Reshaping a nanobody against an ArnR1-like winged helix protein

The surface this nanobody covers is mostly helical, with a patch of aromatic and aliphatic side chains bordered by polar ones. It belongs to an ArnR1-like winged helix-turn-helix domain-containing protein from a Deltaproteobacteria bacterium. All structures and binding outcomes here are computed, not measured.

Target: MGTDIHAARRGLLKFIAKQGGSIPMRELHTHSLVFYQAGHQAFSQIMEGLVADALVAFDEGVFLLTDKGRAALDREEGEER

Starting nanobody: EVQLVESGGGLVQTGGSLRLSCTASGSISSFKAMGWYRQVPGTQYELVAGIRSDGSTYYEDSVKGRFTISRDNAKNTLYLQMNSLKPEDTGMYYCAGLYRINDAFSWGQGTQVTVSS

Modelled complex:
């Protein structure tokens, strides 16, 4: 059973939003590992991508959801049924 | 869509026990991982315990040896047995699950646990 990187990416972005738009790296990594089986290597790959796409910012050990990241989530959560 | 509903919270004294239940409206075998989060208002959600479909478990260091996560597929119920409770265990406890098919994350409404000194 391998990690679905695309699903984990969406799930991590959604989880930051659930936390009110910010979460310490330690807590997000634990969520990633336990639920998505995405350990440090996959987690780093995913989060580097989210930061590179400007959906998330990283500041002093904390991931922050950007306005662009919120907009991306709103588009995906709209009428996706 | 499977709904998750928590119950079993309450007020207990330090050293007491509670068992939280999380009942699913559909089959909990639809989740490849489930877990319990807790939150004290104004703080981040903390994963307390998790269980994967292969039976492997996770526990936060502060609860190891005191809490036990388990599930009963026949009853569609996830449990958290909480023993030797401490005031710092106080919080709203949420049941959560990750769907096997589409990796969607489902989250209950929470049940309050309050541990008095």

Numbering runs sequentially along each chain, not by an antibody scheme. Each step mutates the parent, the best design so far. Mutated residues are always the nanobody's, and the residues they touch are the target's.

Problem: Step 1 changes Tyr58 to Leu, Leu98 to Val and Ile101 to Pro. Tyr58 in CDR2 rests on Thr30 and Val34; in CDR3, Leu98 meets Phe35 and Tyr36, while Ile101 has no steady partner. What happens?

Solution: The modelled interaction gets much weaker, and no reliable pose emerges. Smaller side chains may cover the hydrophobic patch poorly.

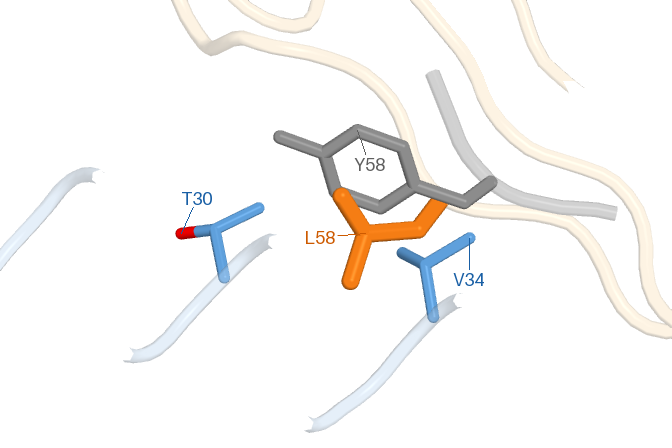
Tyr58 to Leu, with the old side chain gray, the new one orange and the target's Thr30 and Val34 blue. Throughout, dashed lines are the polar contacts of just the one model drawn; only those that persist from model to model count as bonds in the text.

Problem: Step 2 makes Gly35 to Met, Asp103 to Met and Phe105 to Asn. Gly35 in CDR1 grazes the target's Phe35; in CDR3, Asp103 touches Ala7 near the like-charged Asp4, and Phe105 lies against His31 and Phe35. How does it fare?

Solution: Far weaker in the model, with placement uncertain. Methionine may crowd Phe35, and asparagine offers that ring little nonpolar surface.

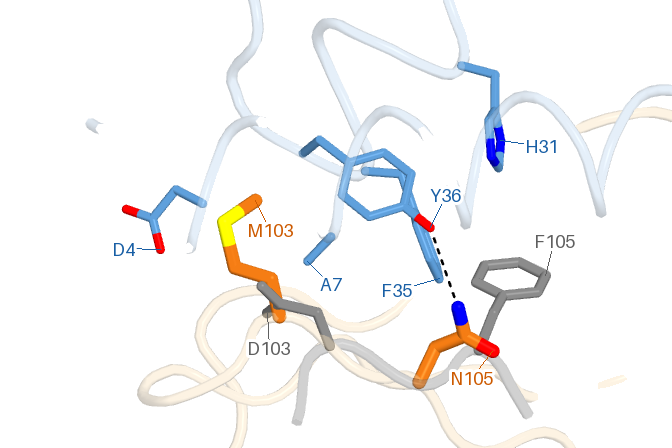
Asp103 to Met and Phe105 to Asn near target Asp4, Ala7, His31 and Phe35.

Problem: Step 3 tries Met34 to Ile, Tyr58 to Pro and Phe105 to Leu. Met34 in CDR1 skims Phe35, Tyr58 covers Thr30 and Val34, and Phe105 meets His31 and Phe35. What follows?

Solution: The modelled interaction weakens sharply and has no dependable geometry. Proline may distort the strand carrying position 58.

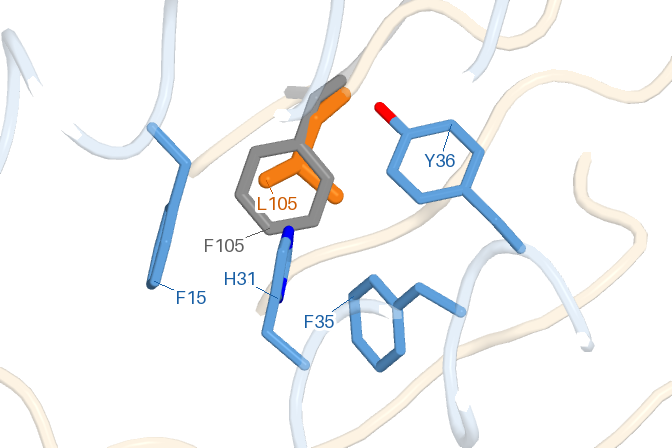
Phe105 to Leu beside target His31 and Phe35.

Problem: Step 4 changes Tyr58 to Phe, Asp103 to Ser and Phe105 to Ile, at the contacts with Thr30 and Val34, Ala7, and His31 and Phe35, respectively. What is the result?

Solution: The modelled interaction gets stronger, and this becomes the parent. Phe58 keeps both partners, Ser103 touches Ala7 and Arg10, and Ile105 retains Phe35. The framework gives up some packing on Pro24 and Phe35. Removing a negative charge near Asp4 plausibly helps, though no mutation is tested alone.

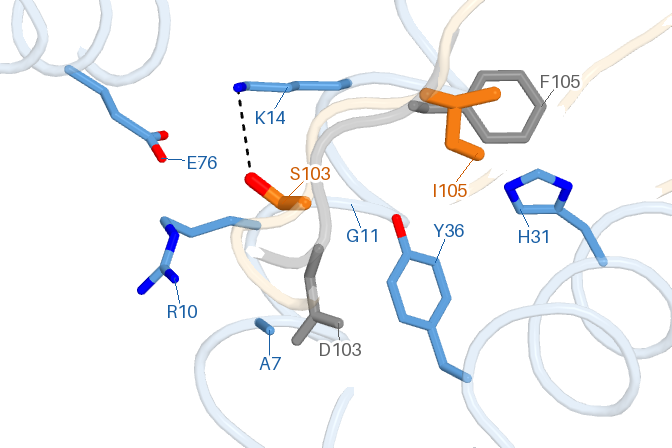
Asp103 to Ser and Phe105 to Ile near target Ala7, Arg10 and His31, with the old binder overlaid on the new pose.

Problem: Step 5 makes Met34 to Tyr, Arg52 to Asn and Leu98 to Val. Met34 brushes Phe35, Leu98 contacts Phe35 and Tyr36, and Arg52 in CDR2 hydrogen-bonds to Leu33's backbone while leaning on Gln37. Stronger or weaker?

Solution: Much weaker, by prediction. Tyr34 still only brushes Phe35, Val98 loses Tyr36 (which Ser103 picks up), and Asn52 makes no hydrogen bond, probably being too short.

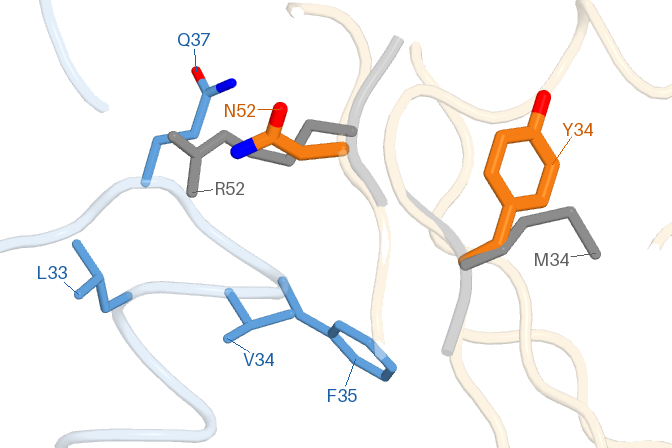
Arg52 to Asn and Met34 to Tyr near target Leu33, Phe35 and Gln37.

Problem: Step 6 brings Gly35 to Ser beside the target's Phe35, Arg52 to Tyr at Leu33 and Gln37, and Ser103 to Arg at Ala7 and Arg10. What do they do?

Solution: They greatly weaken the modelled interaction, leaving the pose unresolved. Arg103 may repel Arg10, and tyrosine may not reproduce Arg52's hydrogen bond.

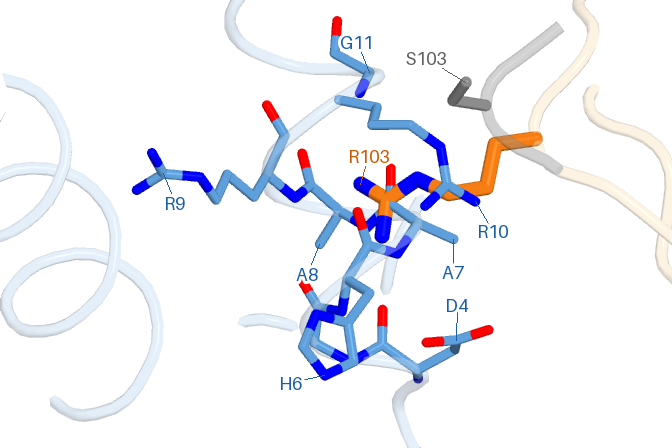
Ser103 to Arg near target Ala7 and Arg10, overlaid on the parent's pose.

Problem: Step 7 changes Phe58 to Tyr, Leu98 to Val and Ile101 to Glu. Phe58 covers Thr30 and Val34, Leu98 meets Phe35 and Tyr36, and Ile101 grazes Asp4 and Ala7. What happens?

Solution: The modelled interaction gets far weaker. Yet Tyr58 and Val98 keep those partners and a few contacts appear elsewhere, so contacts explain little. Glu101 touches nothing steadily, perhaps repelled by Asp4.

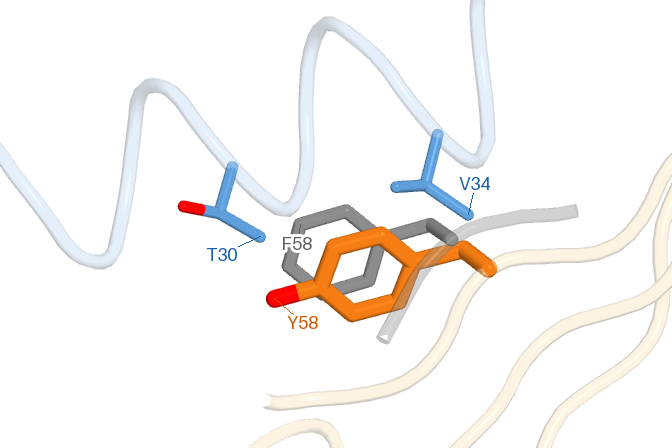
Phe58 to Tyr beside target Thr30 and Val34.

Problem: Step 8 makes Ala33 to Ser, Gly35 to Asp and Ile105 to Thr. Ala33 in CDR1 and Ile105 press on the target's Phe35, which Gly35 grazes. How does the model respond?

Solution: With a much weaker interaction and no trustworthy pose. Polar groups probably suit the surroundings of this ring badly.

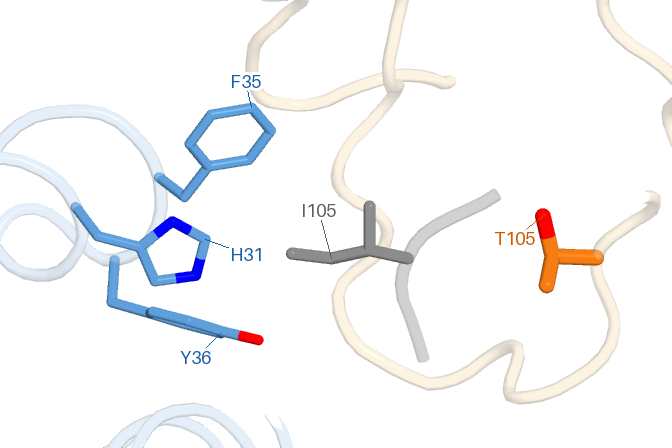
Ile105 to Thr near target His31, Phe35 and Tyr36, overlaid on the parent's pose.

Problem: Step 9 tries Ala33 to Val, Met34 to Phe and Leu98 to Met. Ala33 and Leu98 contact Phe35, Met34 skims it, and Leu98 also reaches Tyr36. What is the effect?

Solution: The modelled interaction is essentially unchanged, and the parent stays. All three keep their contacts, suggesting some tolerance for nonpolar exchanges here.

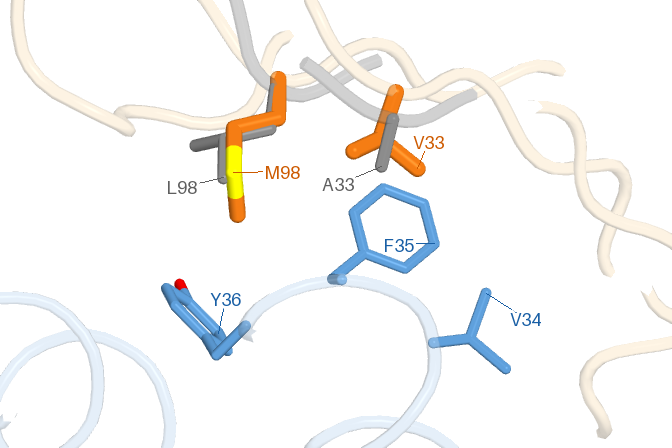
Leu98 to Met and Ala33 to Val around target Phe35 and Tyr36.

Problem: Step 10 changes Ser53 to Gly, Gly97 to Arg and Ile105 to Val. Ser53 has no steady partner, Gly97 brushes Phe35, and Ile105 rests on it. What follows?

Solution: A far weaker modelled interaction, with no clear docking position. Arginine may not fit where glycine sat.

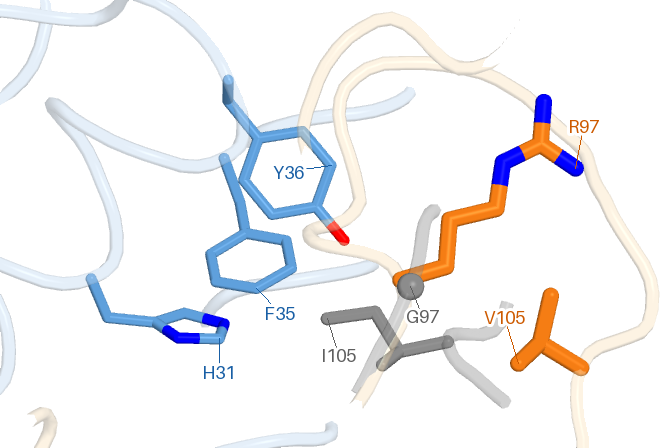
Ile105 to Val and Gly97 to Arg near target Phe35 and Tyr36, overlaid on the parent's pose.

Problem: Step 11 makes Gly35 to Lys next to the target's Phe35, Phe58 to Leu on Thr30 and Val34, and Ser103 to Gln at Ala7 and Arg10. How does it compare?

Solution: The modelled interaction is much weaker and the pose indeterminate. Crowding at 35 or losing the ring at 58 could each be responsible.

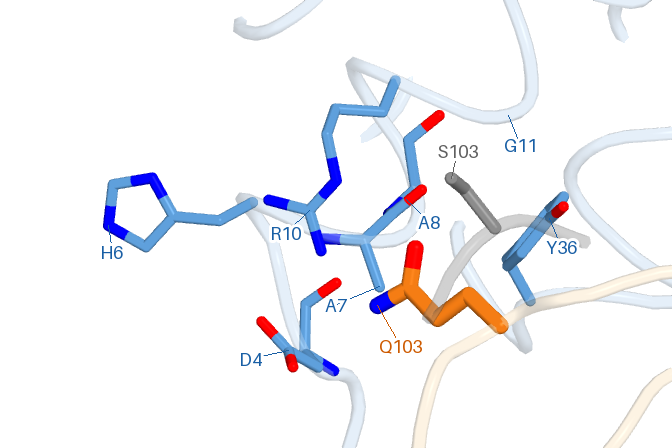
Ser103 to Gln near target Ala7 and Arg10, overlaid on the parent's pose.

Problem: Step 12 changes Phe58 to Leu, Ser103 to Asp and Ile105 to Phe, where the parent touches Thr30 and Val34, Ala7 and Arg10, and Phe35, respectively. What results?

Solution: The modelled interaction weakens greatly, with no reliable pose. This variant differs from the starting nanobody, which has a pose, only by leucine at 58, suggesting that an aromatic ring matters there.

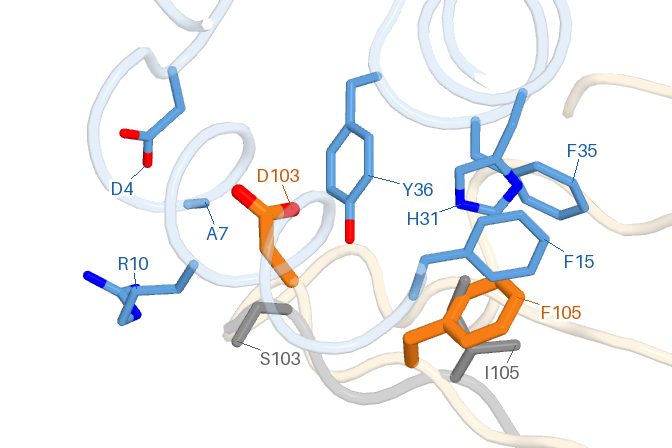
Ile105 to Phe and Ser103 to Asp near target Asp4, Ala7 and Phe35.

Problem: Step 13 tries Gly35 to Arg, Ala96 to Arg and Leu98 to Met. Gly35 skims the target's Phe35, Ala96 and Leu98 lie against it, and Leu98 also meets Tyr36. Stronger or weaker?

Solution: Far weaker in the model, which cannot settle on a placement. Met98 was tolerated in step 9, so suspicion falls on the bulky arginines.

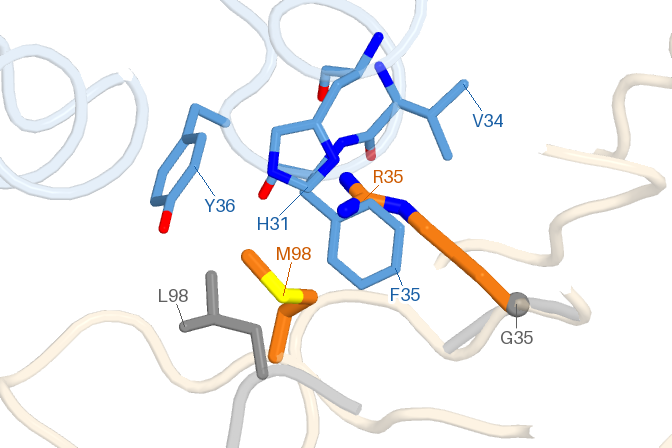
Leu98 to Met and Gly35 to Arg near target Phe35 and Tyr36, overlaid on the parent's pose.

Problem: Step 14 makes Gly35 to Arg, Ser53 to Arg and Leu98 to Ile. Gly35 grazes the target's Phe35, Ser53 lacks a steady contact, and Leu98 touches Phe35 and Tyr36. What happens?

Solution: The modelled interaction gets much weaker, again without a dependable pose. Position 35 may have no room for a side chain.

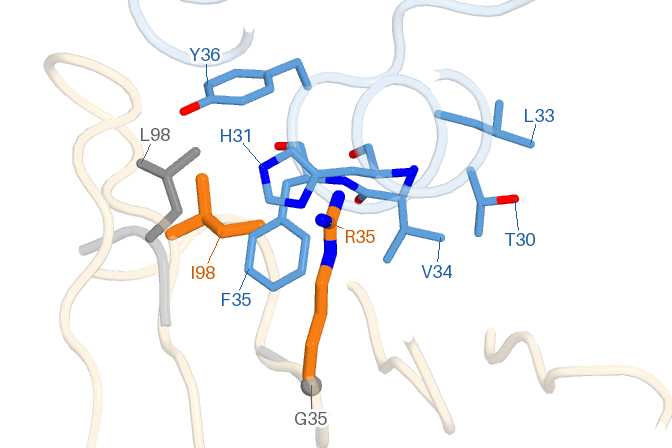
Leu98 to Ile and Gly35 to Arg near target Val34, Phe35 and Tyr36, overlaid on the parent's pose.

Problem: Step 15 changes Met34 to Gly, Asp54 to Thr and Leu98 to Arg. Met34 brushes Phe35, Asp54 has no steady partner, and Leu98 rests on Phe35 and Tyr36. How does it fare?

Solution: The modelled interaction strengthens, making this the parent. Arg98 keeps Tyr36 and hydrogen-bonds to Phe35's backbone, while framework Gln44 gains a bond to Gln19's backbone. Gly34 only skims the target and Thr54 makes no steady contact. Arginine's combination of a long packing chain and a donor tip is a plausible, though unisolated, cause.

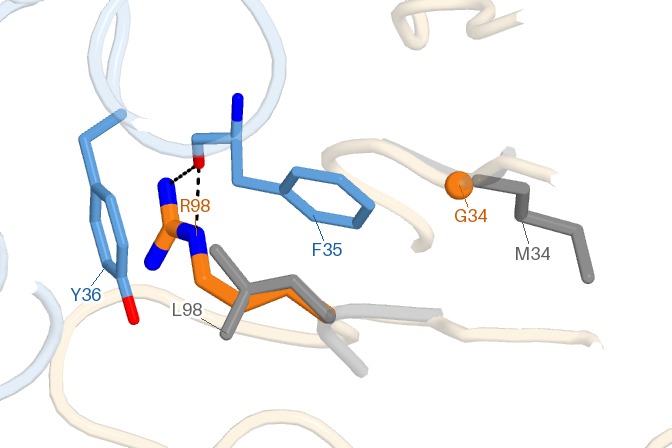
Leu98 to Arg and Met34 to Gly beside target Phe35 and Tyr36.

Problem: Step 16 makes Gly34 to Asp, Arg52 to Lys and Gly97 to Leu. Both glycines graze Phe35, Gly34 also grazes Val34, and Arg52 now hydrogen-bonds to Gln37 and Val34's backbone. What is the effect?

Solution: A much weaker modelled interaction. Asp34 barely reaches Phe35, Leu97 has no steady contact, and Lys52 lies on Val34 without either bond. Positive charge alone seems not to replace arginine's branched donor group.

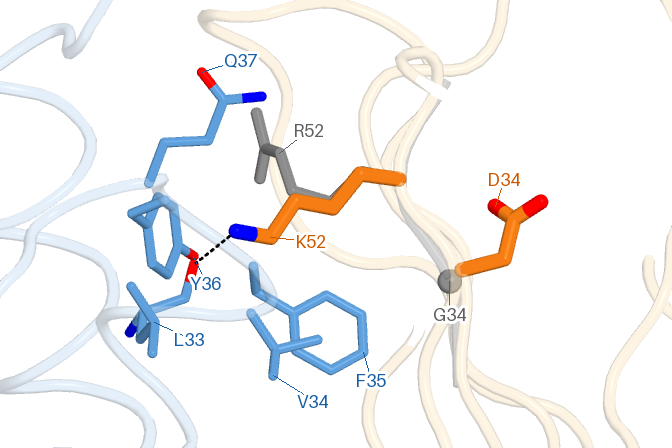
Arg52 to Lys and Gly34 to Asp near target Val34, Phe35 and Gln37.

Problem: Step 17 tries Phe58 to Ala, Arg98 to Leu and Ile105 to Trp. Phe58 covers Val34, Arg98 bonds to Phe35's backbone and touches Tyr36, and Ile105 meets Phe35 and Tyr36. What follows?

Solution: The modelled interaction gets far weaker, and the nanobody shifts. Trp105 spreads from Phe15 to Phe35 and hydrogen-bonds to His31, but Ala58 moves to Leu33, Leu98 lacks the backbone bond, and Ala96 leaves Phe35. The new packing apparently cannot repay these losses.

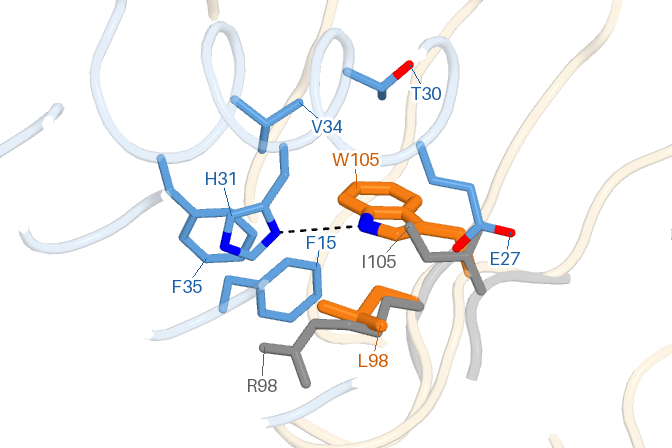
Ile105 to Trp and Arg98 to Leu near target Phe15, His31 and Phe35, with the old binder overlaid on the new pose.

Problem: Step 18 changes Ala33 to Lys, Phe58 to Ala and Ile101 to Arg, which in the parent contact Phe35, Val34 and Asp4, respectively. What results?

Solution: The modelled interaction weakens. Lys33 keeps Phe35, but Ala58 only brushes Thr30 and Arg101 only Met1. Although Ser53 gains a hydrogen bond to Gln37, framework Leu47 also leaves Val34, and uncovering that residue probably costs.

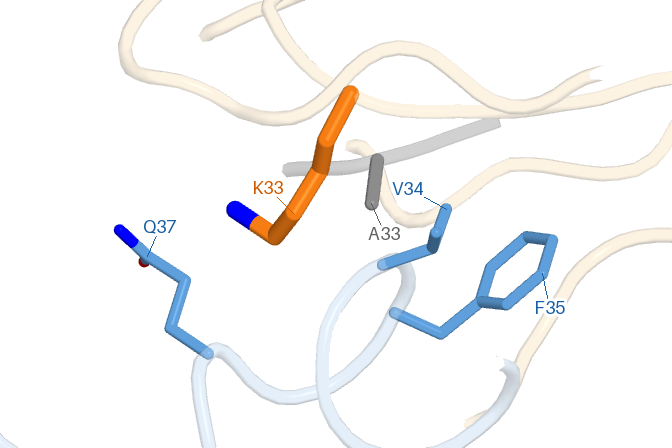
Ala33 to Lys near target Val34, Phe35 and Gln37.

Problem: Step 19 makes Gly34 to Trp, Phe58 to Lys and Ile105 to Ser. Gly34 skims Val34 and Phe35, Phe58 rests on Val34, and Ile105 on Phe35 and Tyr36. How does it compare?

Solution: It is predicted to interact far more weakly, with no reliable pose. Two hydrophobic contacts turn polar, a likely cause.

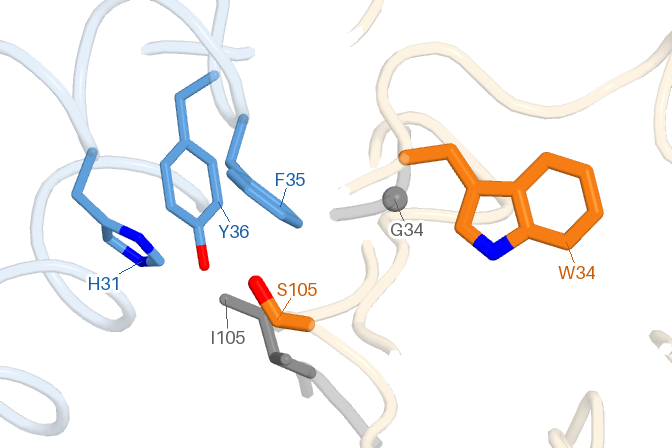
Ile105 to Ser and Gly34 to Trp near target His31, Phe35 and Tyr36.

The best design comes from step 15 and carries Met34 to Gly, Asp54 to Thr, Tyr58 to Phe, Leu98 to Arg, Asp103 to Ser and Phe105 to Ile. Its modelled interaction is much stronger than the starting nanobody's, with moderate confidence in the interface.

Final nanobody: EVQLVESGGGLVQTGGSLRLSCTASGSISSFKAGGWYRQVPGTQYELVAGIRSTGSTFYEDSVKGRFTISRDNAKNTLYLQMNSLKPEDTGMYYCAGRYRINSAISWGQGTQVTVSS

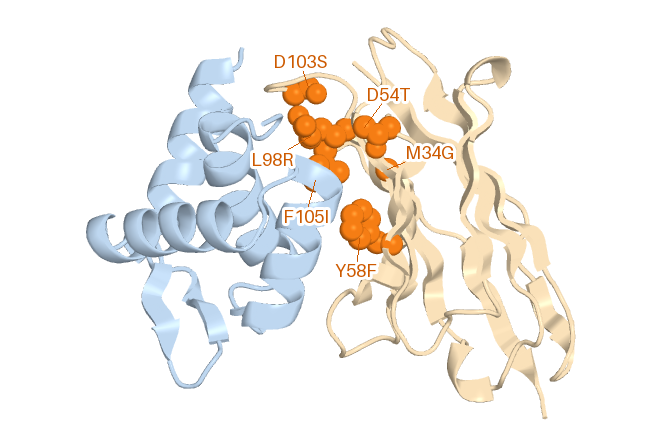
The final complex, with the target pale blue, the nanobody pale orange and side chains that differ from the start as orange spheres.

The predictions favor enclosing the target's Phe35 with the nanobody's Ala33, Tyr37, Ala96 and Ile105, and covering the target's Val34 with Leu47 and an aromatic ring at 58. They favor arginines at 52 and 98, bonding to the target's Val34 and Phe35 backbone, and a small neutral residue at 103. The unmutated framework also carries the interface: Gln44 and Tyr45 bond to the target's Gln19, Tyr37 bonds to His31, and Trp107 lies on Phe15 and Lys18. With the caution that mutations come in groups, the predictions argue against replacing the nanobody's Gly35, Gly97 or Arg52, losing the ring at 58, putting polar residues at 105, or placing acidic ones near the target's Asp4.